Researcher: The target is a CENP-V/GFA domain-containing protein from Alphaproteobacteria: MTGRCLCGGVTVRLSMPTDEVGVCHCRLCRRWGGGPWMAVQVPGSEITGETLVVYRSSSFAERGFCGRCGSHVFHRPRQGPELAISTGLLENPDFRIAREIFDDARPPFYRFEADSVKRSGLSMALEWLPKLIGRRLGLR

The starting design is an 84-residue minibinder: MEKVVKSVLTLIIGLHIILREVETEESKRNNREAIKTGRKLFKVAVPIYDDTGGGPANKAQFKALMKKVREFERPISLVMQQMQ

Computed backbone of the complex, before any changes:
């Protein structure tokens, strides 16, 4: 499965197909793109193109966008395994919202009707913080 | 039971790591809130774990600990969002 940004300067390639879309409602994602971040994650995804700009949004994450057209391309946790690639760059009629993270950060003026697994920031902390600590100790 | 106790300890340690490393340009405005959250969690968690009992000894004490952790659900979420 392949996709491109609005102008075509950035190309993405997924190593395998996926129908499962994850949505992030966190404040940083909404500030970055003007709404919730909707993306897919698969191992071995590749991004190419000379117009790609990478912005280090925190010590823990990077965000990629096309410097020519502004299309948002990816979010990558620096300590995590896979890129989260914008569904807007891809064409898959079978995409479905499977997960919504930081659902407690979702503003009240919108909600998705999809039947999804919803996770709060506390739930994310309980899952992710042990992994963060383990990677710091295991990488020694 | 044991897993959830480990998760609460891990939560406190992990929040400290985030609070020490949230020094990016995008998180400057939220640094004060992150620090306050860590201090409040220490105030609640340390007496429960530390003292003469050495932490929750039974289901009731464990439930009380989780109830207090959930009181910080919003501040914890705000800290976790700094990682995005």
């Amino acid at each position: 499965m392949t996709g491109r940004c609005l102008c075509g300067g950035v190309t993405v390639r997924l190593s395998m197909p996926t129908d499962e879309v994850g949505v992030c409602h966190c404040r940083l994602c909404r500030r970055w793109g003007g709404g919730p971040w909707m993306a897919v994650q698969v191992p071995g995804s590749e991004i190419t193109g000379e117009t790609l700009v990478v912005y280090r949004s925190s010590s823990f994450a990077e965000r990629g966008f096309c410097g020519r057209c502004g299309s948002h391309v990816f979010h990558r946790p620096r300590q995590g395994p896979e890129l989260a690639i914008s569904t807007g760059l891809l064409e898959n009629p079978d995409f479905r919202i499977a997960r919504e993270i930081f659902d407690d950060a979702r503003p009240p003026f919108y909600r998705f009707e999809a039947d999804s697994v919803k996770r709060s920031g506390l739930s994310m902390a309980l899952e992710w913080l042990p992994k963060l600590i383990g990677r710091r100790l295991g990488l020694r | 039971m044991e897993k959830v106790v480990k998760s609460v300890l891990t939560l406190i340690i992990g929040l400290h790591i985030i609070l020490r490393e949230v020094e990016t340009e995008e998180s400057k405005r939220n640094n004060r809130e992150a620090i306050k959250t860590g201090r409040k969690l220490f105030k609640v968690a340390v007496p429960i774990y530390d003292d003469t009992g050495g932490g929750p000894a039974n289901k009731a004490q464990f439930k009380a600990l989780m109830k207090k952790v959930r009181e910080f659900e919003r501040p914890i979420s705000l800290v976790m969002q700094q990682m995005q």

What is its site like?

Modeller: The target offers a hydrophobic helical surface from Leu122 to Ile133, together with Phe60 and Phe102 and polar residues such as Arg27, Arg56, Ser59 and Arg136. The binder meets it mainly with helices 1 and 3. Every structure and outcome here comes from prediction, with no measured affinity behind it.

Researcher: With the starting design as the template, what does Thr10 to Tyr do in binder helix 1?

Modeller: Thr10 rests against target Leu129 and Pro130. The substitution is predicted to be neutral and is not kept. Tyrosine touches Pro130 and Ile133, perhaps trading one hydrophobic contact for an equivalent one.

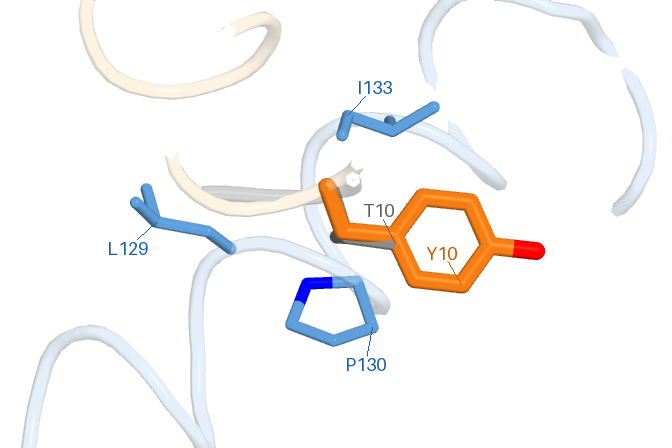
Thr10 to Tyr, with the old side chain gray, the new one orange, and target Leu129, Pro130 and Ile133 blue. Each close-up shows one of several predicted models, with close polar atoms joined by dashes; the discussion ignores those that don't recur across predictions.

Researcher: What about Glu21 to Leu, Glu26 to Val, Met80 to Ser and Gln81 to Leu together?

Modeller: Glu21 contacts target Ser59 and Phe60 and forms a salt bridge with Arg136, while Glu26 has no steady partner. Met80 lies against target Phe102, Met124, Ala125 and Leu129. Gln81 meets target Cys26 and Phe102 and hydrogen-bonds to Arg27's backbone. The variant comes out far behind in the prediction, with no reliable placement. Losing polar links and hydrophobic bulk together may explain it.

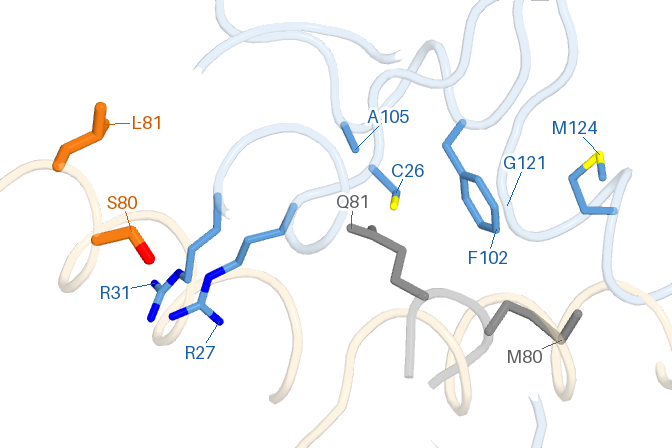
Gln81 to Leu and Met80 to Ser, overlaid on the template's pose near target Cys26, Arg27 and Phe102.

Researcher: And Gly14 to Met, in helix 1?

Modeller: Gly14 only grazes target Leu129 and Ile133. Methionine underperforms in silico, leaving the pose uncertain. The helices may sit too close here for a long side chain.

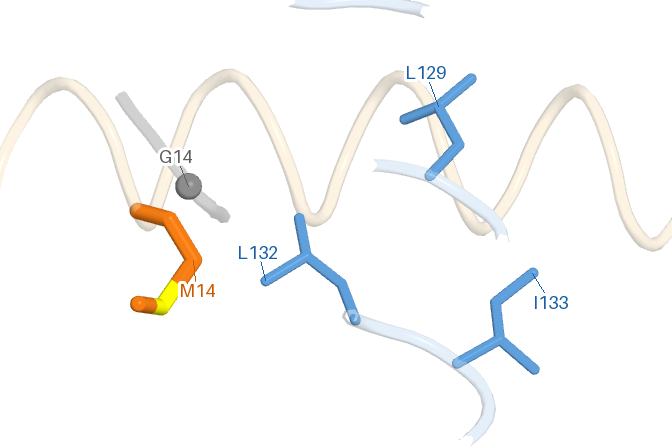
Gly14 to Met beside target Leu129, Leu132 and Ile133.

Researcher: How about Thr10 to Leu, Glu26 to Ile, Gln81 to Thr and Met83 to Ile?

Modeller: Met83 touches target Phe60, and its backbone hydrogen-bonds to Ser58; the others sit as described. The set is predicted to be strongly deleterious, with no dependable pose. Threonine may be too short to replace Gln81's hydrogen bond, but this round isolates no single substitution.

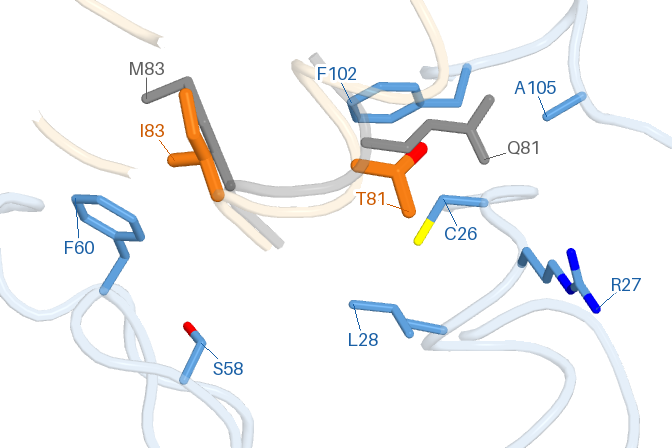
Gln81 to Thr and Met83 to Ile near target Arg27, Ser58, Phe60 and Phe102.

Researcher: What comes of Val22 to Ala, Ala60 to Glu, Phe62 to Tyr and Gln82 to Gly?

Modeller: Binder Val22, in a loop, and Ala60 and Phe62, in helix 3, lack steady target contacts. Gln82 brushes target Leu28 and Ser58. This variant outperforms in silico and becomes the template. Gly82 keeps those light contacts, Ala22 skims target Ser59, and the other two remain without partners. Binder Ile17 now reaches target Ile133 and Arg136, and binder Glu23 forms a salt bridge with target Arg56. The loop may settle closer, though this round cannot assign the credit.

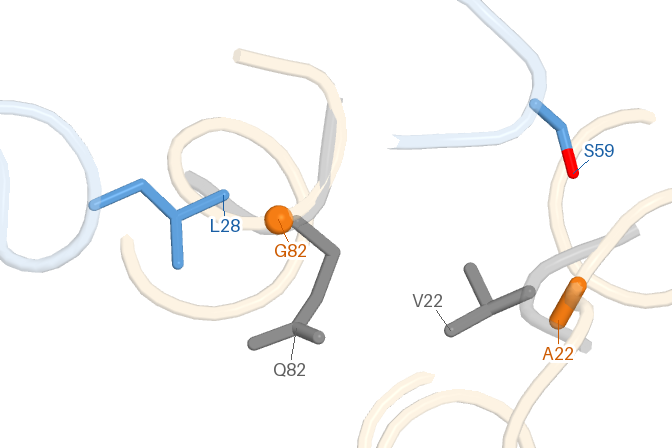
Gln82 to Gly and Val22 to Ala with target Leu28 and Ser59.

Researcher: What does Glu26 to Lys do in helix 2?

Modeller: In this template, Glu26 forms a salt bridge with target Arg27. Lysine falls far behind in the prediction, and the binder has no clear placement. A positive charge probably repels the arginine that glutamate attracts.

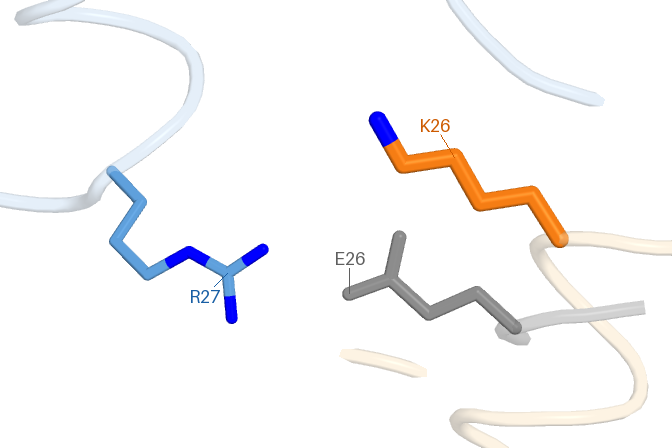
Glu26 to Lys, overlaid on the template's pose beside target Arg27.

Researcher: And Glu73 to Leu, in helix 3?

Modeller: Glu73 hydrogen-bonds to target Ser120 and leans on Leu122. The substitution is predicted to be highly deleterious. No trustworthy pose emerges, plausibly because leucine cannot supply that hydrogen bond.

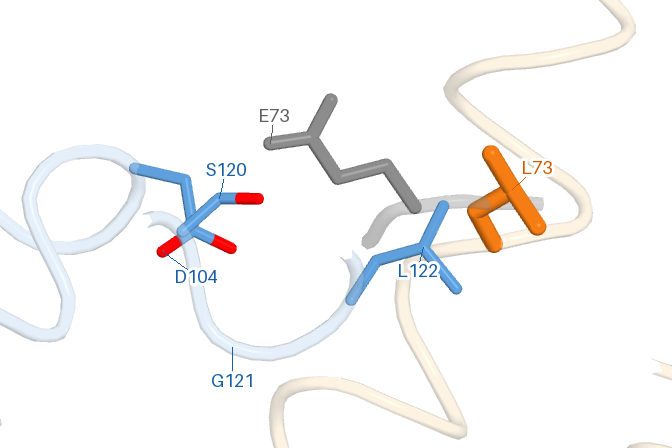
Glu73 to Leu near target Asp104, Ser120 and Leu122.

Researcher: What about returning Ala22 to Val?

Modeller: Ala22 makes only glancing contact with target Ser59. The reversal underperforms in silico, so alanine stays. Valine has no steady partner, and binder Ile17 loses target Ile133 and Arg136. This isolates Ala22 as a contributor to the earlier gain, perhaps because its small size lets helix 1 seat closely.

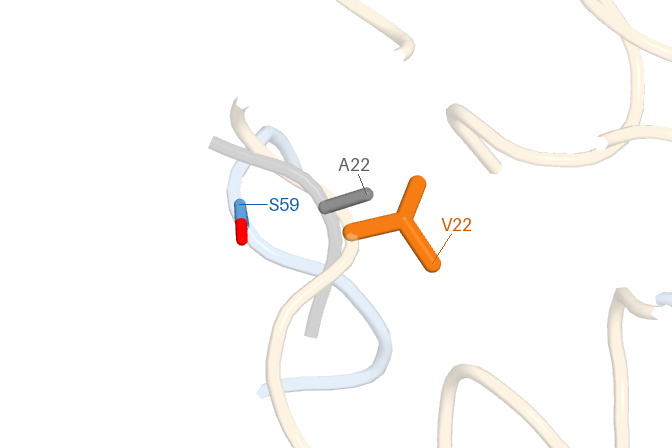
Ala22 to Val beside target Ser59.

Researcher: How does Gln81 to Phe fare in helix 3?

Modeller: Gln81 sits against target Cys26 and Phe102 while bonding to Arg27's backbone. Phenylalanine comes out far behind in the prediction, its pose unresolved. Like leucine and threonine, it probably lacks glutamine's combination of reach and a polar tip.

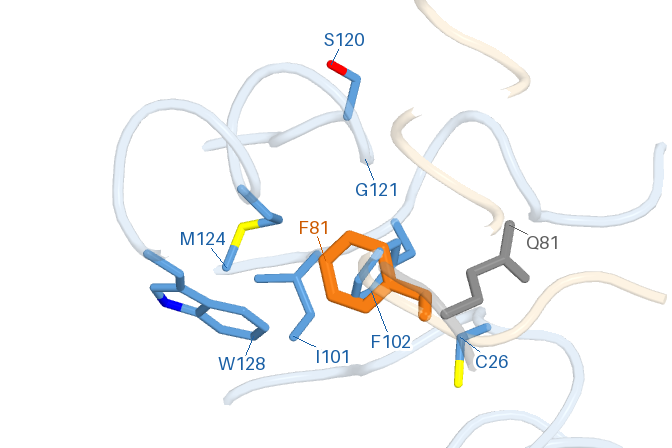
Gln81 to Phe, overlaid on the template's pose near target Cys26, Phe102 and Met124.

Researcher: And its neighbour, Met80 to Tyr?

Modeller: Met80 now nestles among target Phe102, Ala125, Trp128 and Leu129. Tyrosine underperforms badly in silico and yields no reliable complex. A rigid ring with a hydroxyl may fit this hydrophobic pocket less well than flexible methionine.

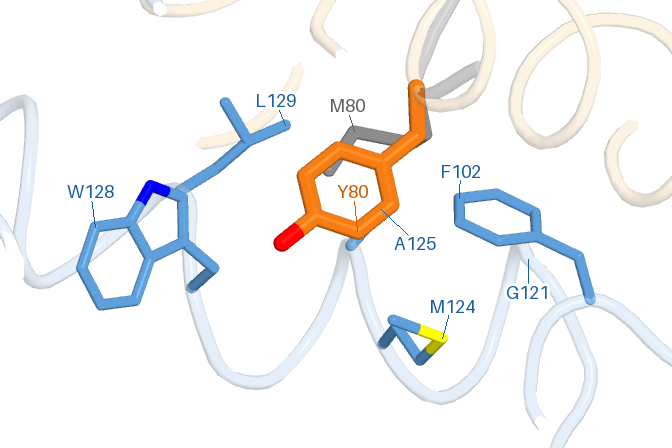
Met80 to Tyr among target Phe102, Ala125, Trp128 and Leu129.

Researcher: What about Ile18 to Met, Glu21 to Ile, Glu73 to Pro and Ile76 to Val?

Modeller: Ile18 touches target Phe60 and Leu132, and Ile76 touches target Leu122. The glutamates hold their polar links to target Arg136 and Ser120. The combination is predicted to be severely deleterious, with placement uncertain. Neither side-chain link can survive, and proline may distort helix 3, but the effects cannot be separated.

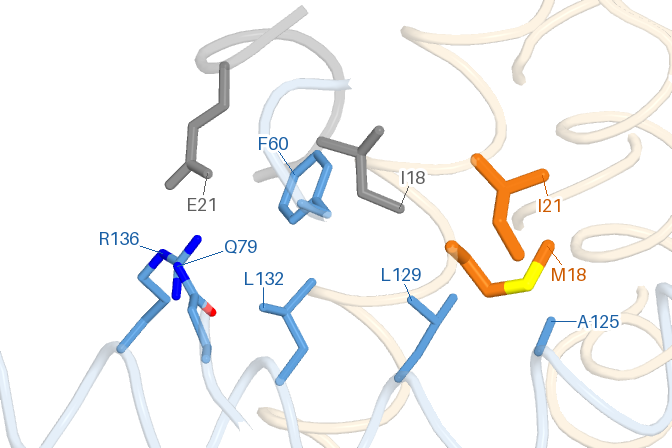
Ile18 to Met and Glu21 to Ile, overlaid on the template's pose near target Phe60, Leu132 and Arg136.

Researcher: What happens with Glu23 to Tyr, in the loop?

Modeller: Glu23 pairs with target Arg56 and hydrogen-bonds to Ser59. Tyrosine lands far behind in the prediction, without a settled pose. Losing the charge that complements Arg56 is a likely cause.

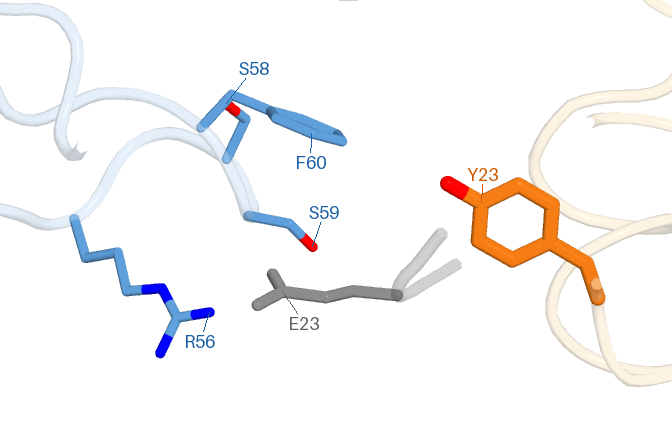
Glu23 to Tyr, overlaid on the template's pose near target Arg56 and Ser59.

Researcher: And Gly82 to Leu, near the end of helix 3?

Modeller: Gly82 lightly contacts target Leu28 and Ser58. Leucine underperforms heavily in silico, leaving the arrangement unclear. Glutamine is accommodated here in the starting design, so size alone is a poor explanation; leucine's branched, nonpolar shape may matter.

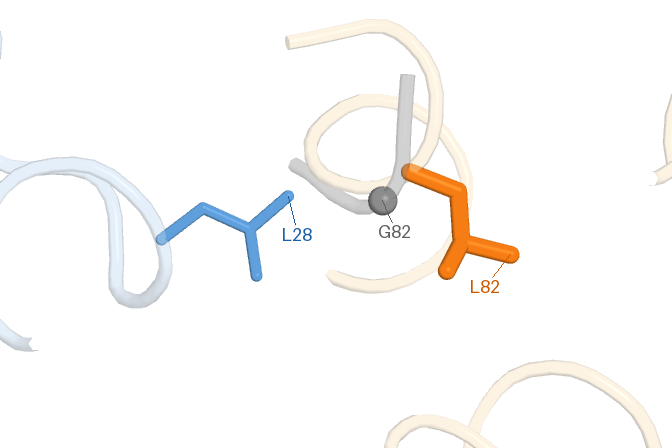
Gly82 to Leu beside target Leu28.

Researcher: What does Asp50 to Asn do in helix 2?

Modeller: Asp50 has no steady target contact. The substitution is predicted to be beneficial and joins the template. Asn50 has no partner either, so direct contacts do not explain the gain.

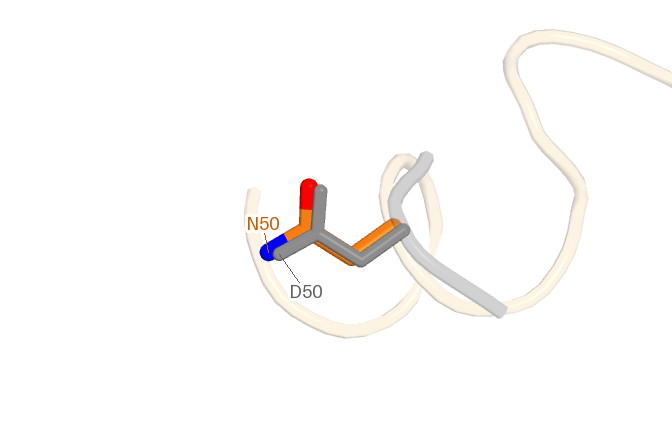
Asp50 to Asn, with no target residue close enough to show.

Researcher: How does Ala22 to Val fare on this template?

Modeller: Ala22 now lacks a steady partner. Valine comes out far behind in the prediction. It grazes target Phe60, and binder Thr10 gains target Ile133, but binder Leu11 loses target Ala125 and Leu126, and binder Ile17 loses target Leu132. Again, extra bulk seems to shift helix 1.

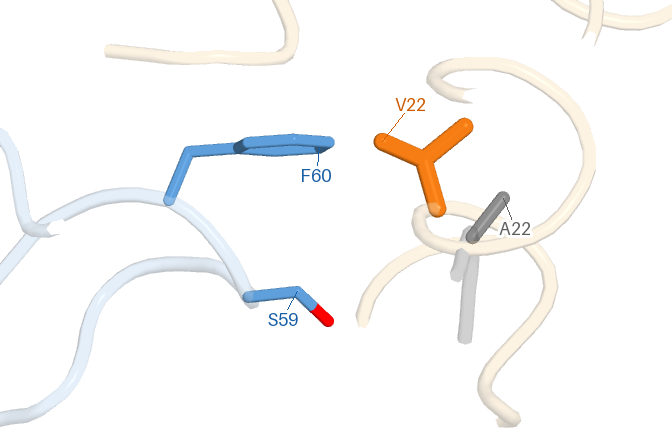
Ala22 to Val near target Ser59 and Phe60.

Researcher: And Glu26 to Trp?

Modeller: Glu26 still pairs with target Arg27. Tryptophan is predicted to be strongly deleterious. It lies against Arg27 without the salt bridge. Helix 1 gains and loses the same contacts as in the previous round, and binder Val69 picks up target Leu122. Together with the lysine result, this suggests that negative charge matters here.

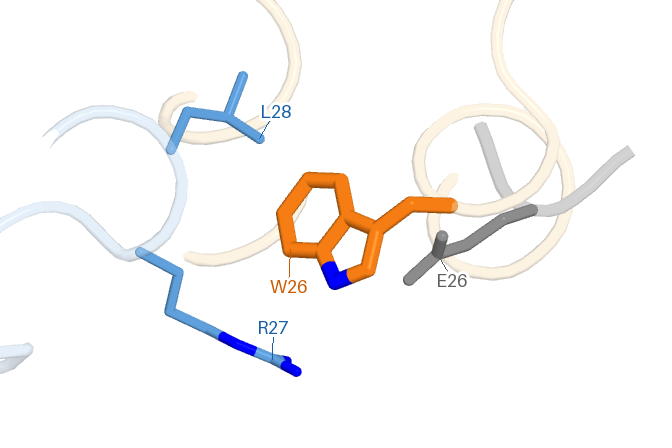
Glu26 to Trp beside target Arg27 and Leu28.

Researcher: What about Met80 to Val?

Modeller: Met80 occupies the pocket of target Phe102, Ala125, Trp128 and Leu129. Valine underperforms by a wide margin in silico. It keeps all but Leu129, while binder Leu11 loses target Ala125, Leu126 and Leu129. New contacts from binder Glu26 to target Arg31 and binder Val69 to target Leu122 do not compensate. With tyrosine also disfavored, the pocket appears to need both length and flexibility.

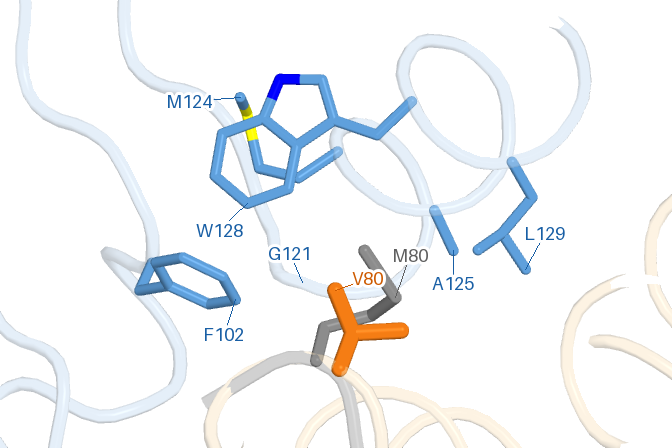
Met80 to Val among target Phe102, Ala125, Trp128 and Leu129.

Researcher: And Phe42 to Leu, in helix 2?

Modeller: Phe42 makes no steady contact with the target. Leucine comes out far ahead in the prediction and is kept. It has no target partner either, while binder Ile18 and Glu73 lose their packing against target Leu129 and Leu122, respectively. The contacts leave the gain unexplained; repacking within the binder is one possibility.

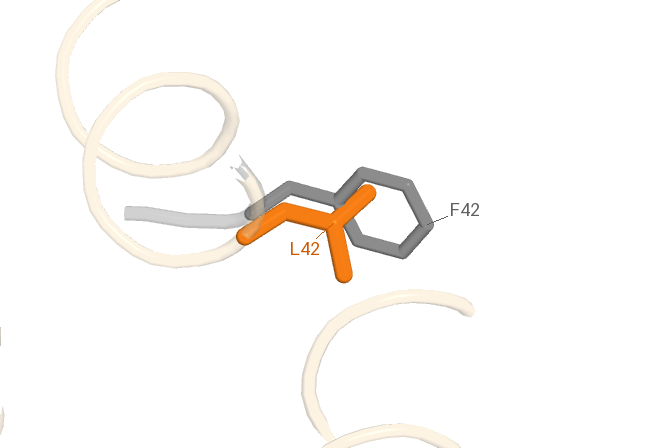
Phe42 to Leu, with no target residue close enough to show.

Researcher: Which design is best overall?

Modeller: The one carrying Val22 to Ala, Phe42 to Leu, Asp50 to Asn, Ala60 to Glu, Phe62 to Tyr and Gln82 to Gly. It far outperforms the start in silico, with a confidently predicted interface: MEKVVKSVLTLIIGLHIILREAETEESKRNNREAIKTGRKLLKVAVPIYNDTGGGPANKEQYKALMKKVREFERPISLVMQGMQ

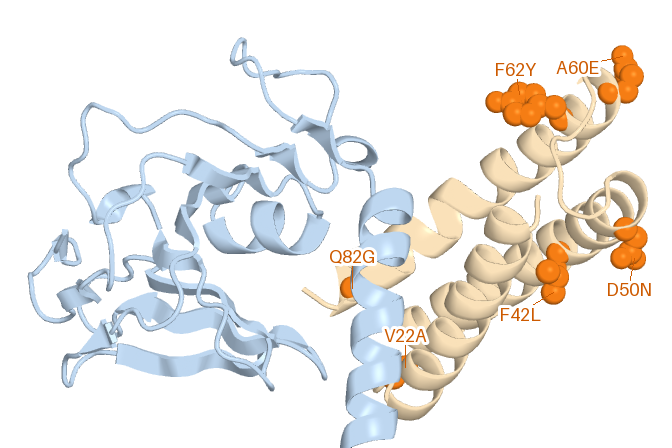
The final complex, with the target pale blue, the binder pale orange and side chains that differ from the start as orange spheres.

Researcher: So what does this target want from a binder?

Modeller: The predictions favor a hydrophobic face. Binder Leu11, Ile13, Ile17 and Ile18 cover the target helix from Ala125 to Arg136, and binder Phe72 and Ile76 cover target Leu122. Long, flexible Met80 fits between target Phe102, Ala125 and Leu129.

Around that face, they favor glutamates at binder positions 23, 26 and 73, facing target Arg56, Arg27 and Ser120, although the last two links are not steady in the final model. Binder Glu21 pairs with target Arg136 but is never varied alone. Binder Gln81 bonds to target Arg27's backbone, while binder Met83 and Gln84 add backbone hydrogen bonds.

They also favor small residues at binder positions 14 and 22, and Leu42 and Asn50 away from the interface. They argue against leucine at 82, against replacing the polar contacts with hydrophobic or oppositely charged side chains, and against shortening Met80 or swapping it for a rigid ring.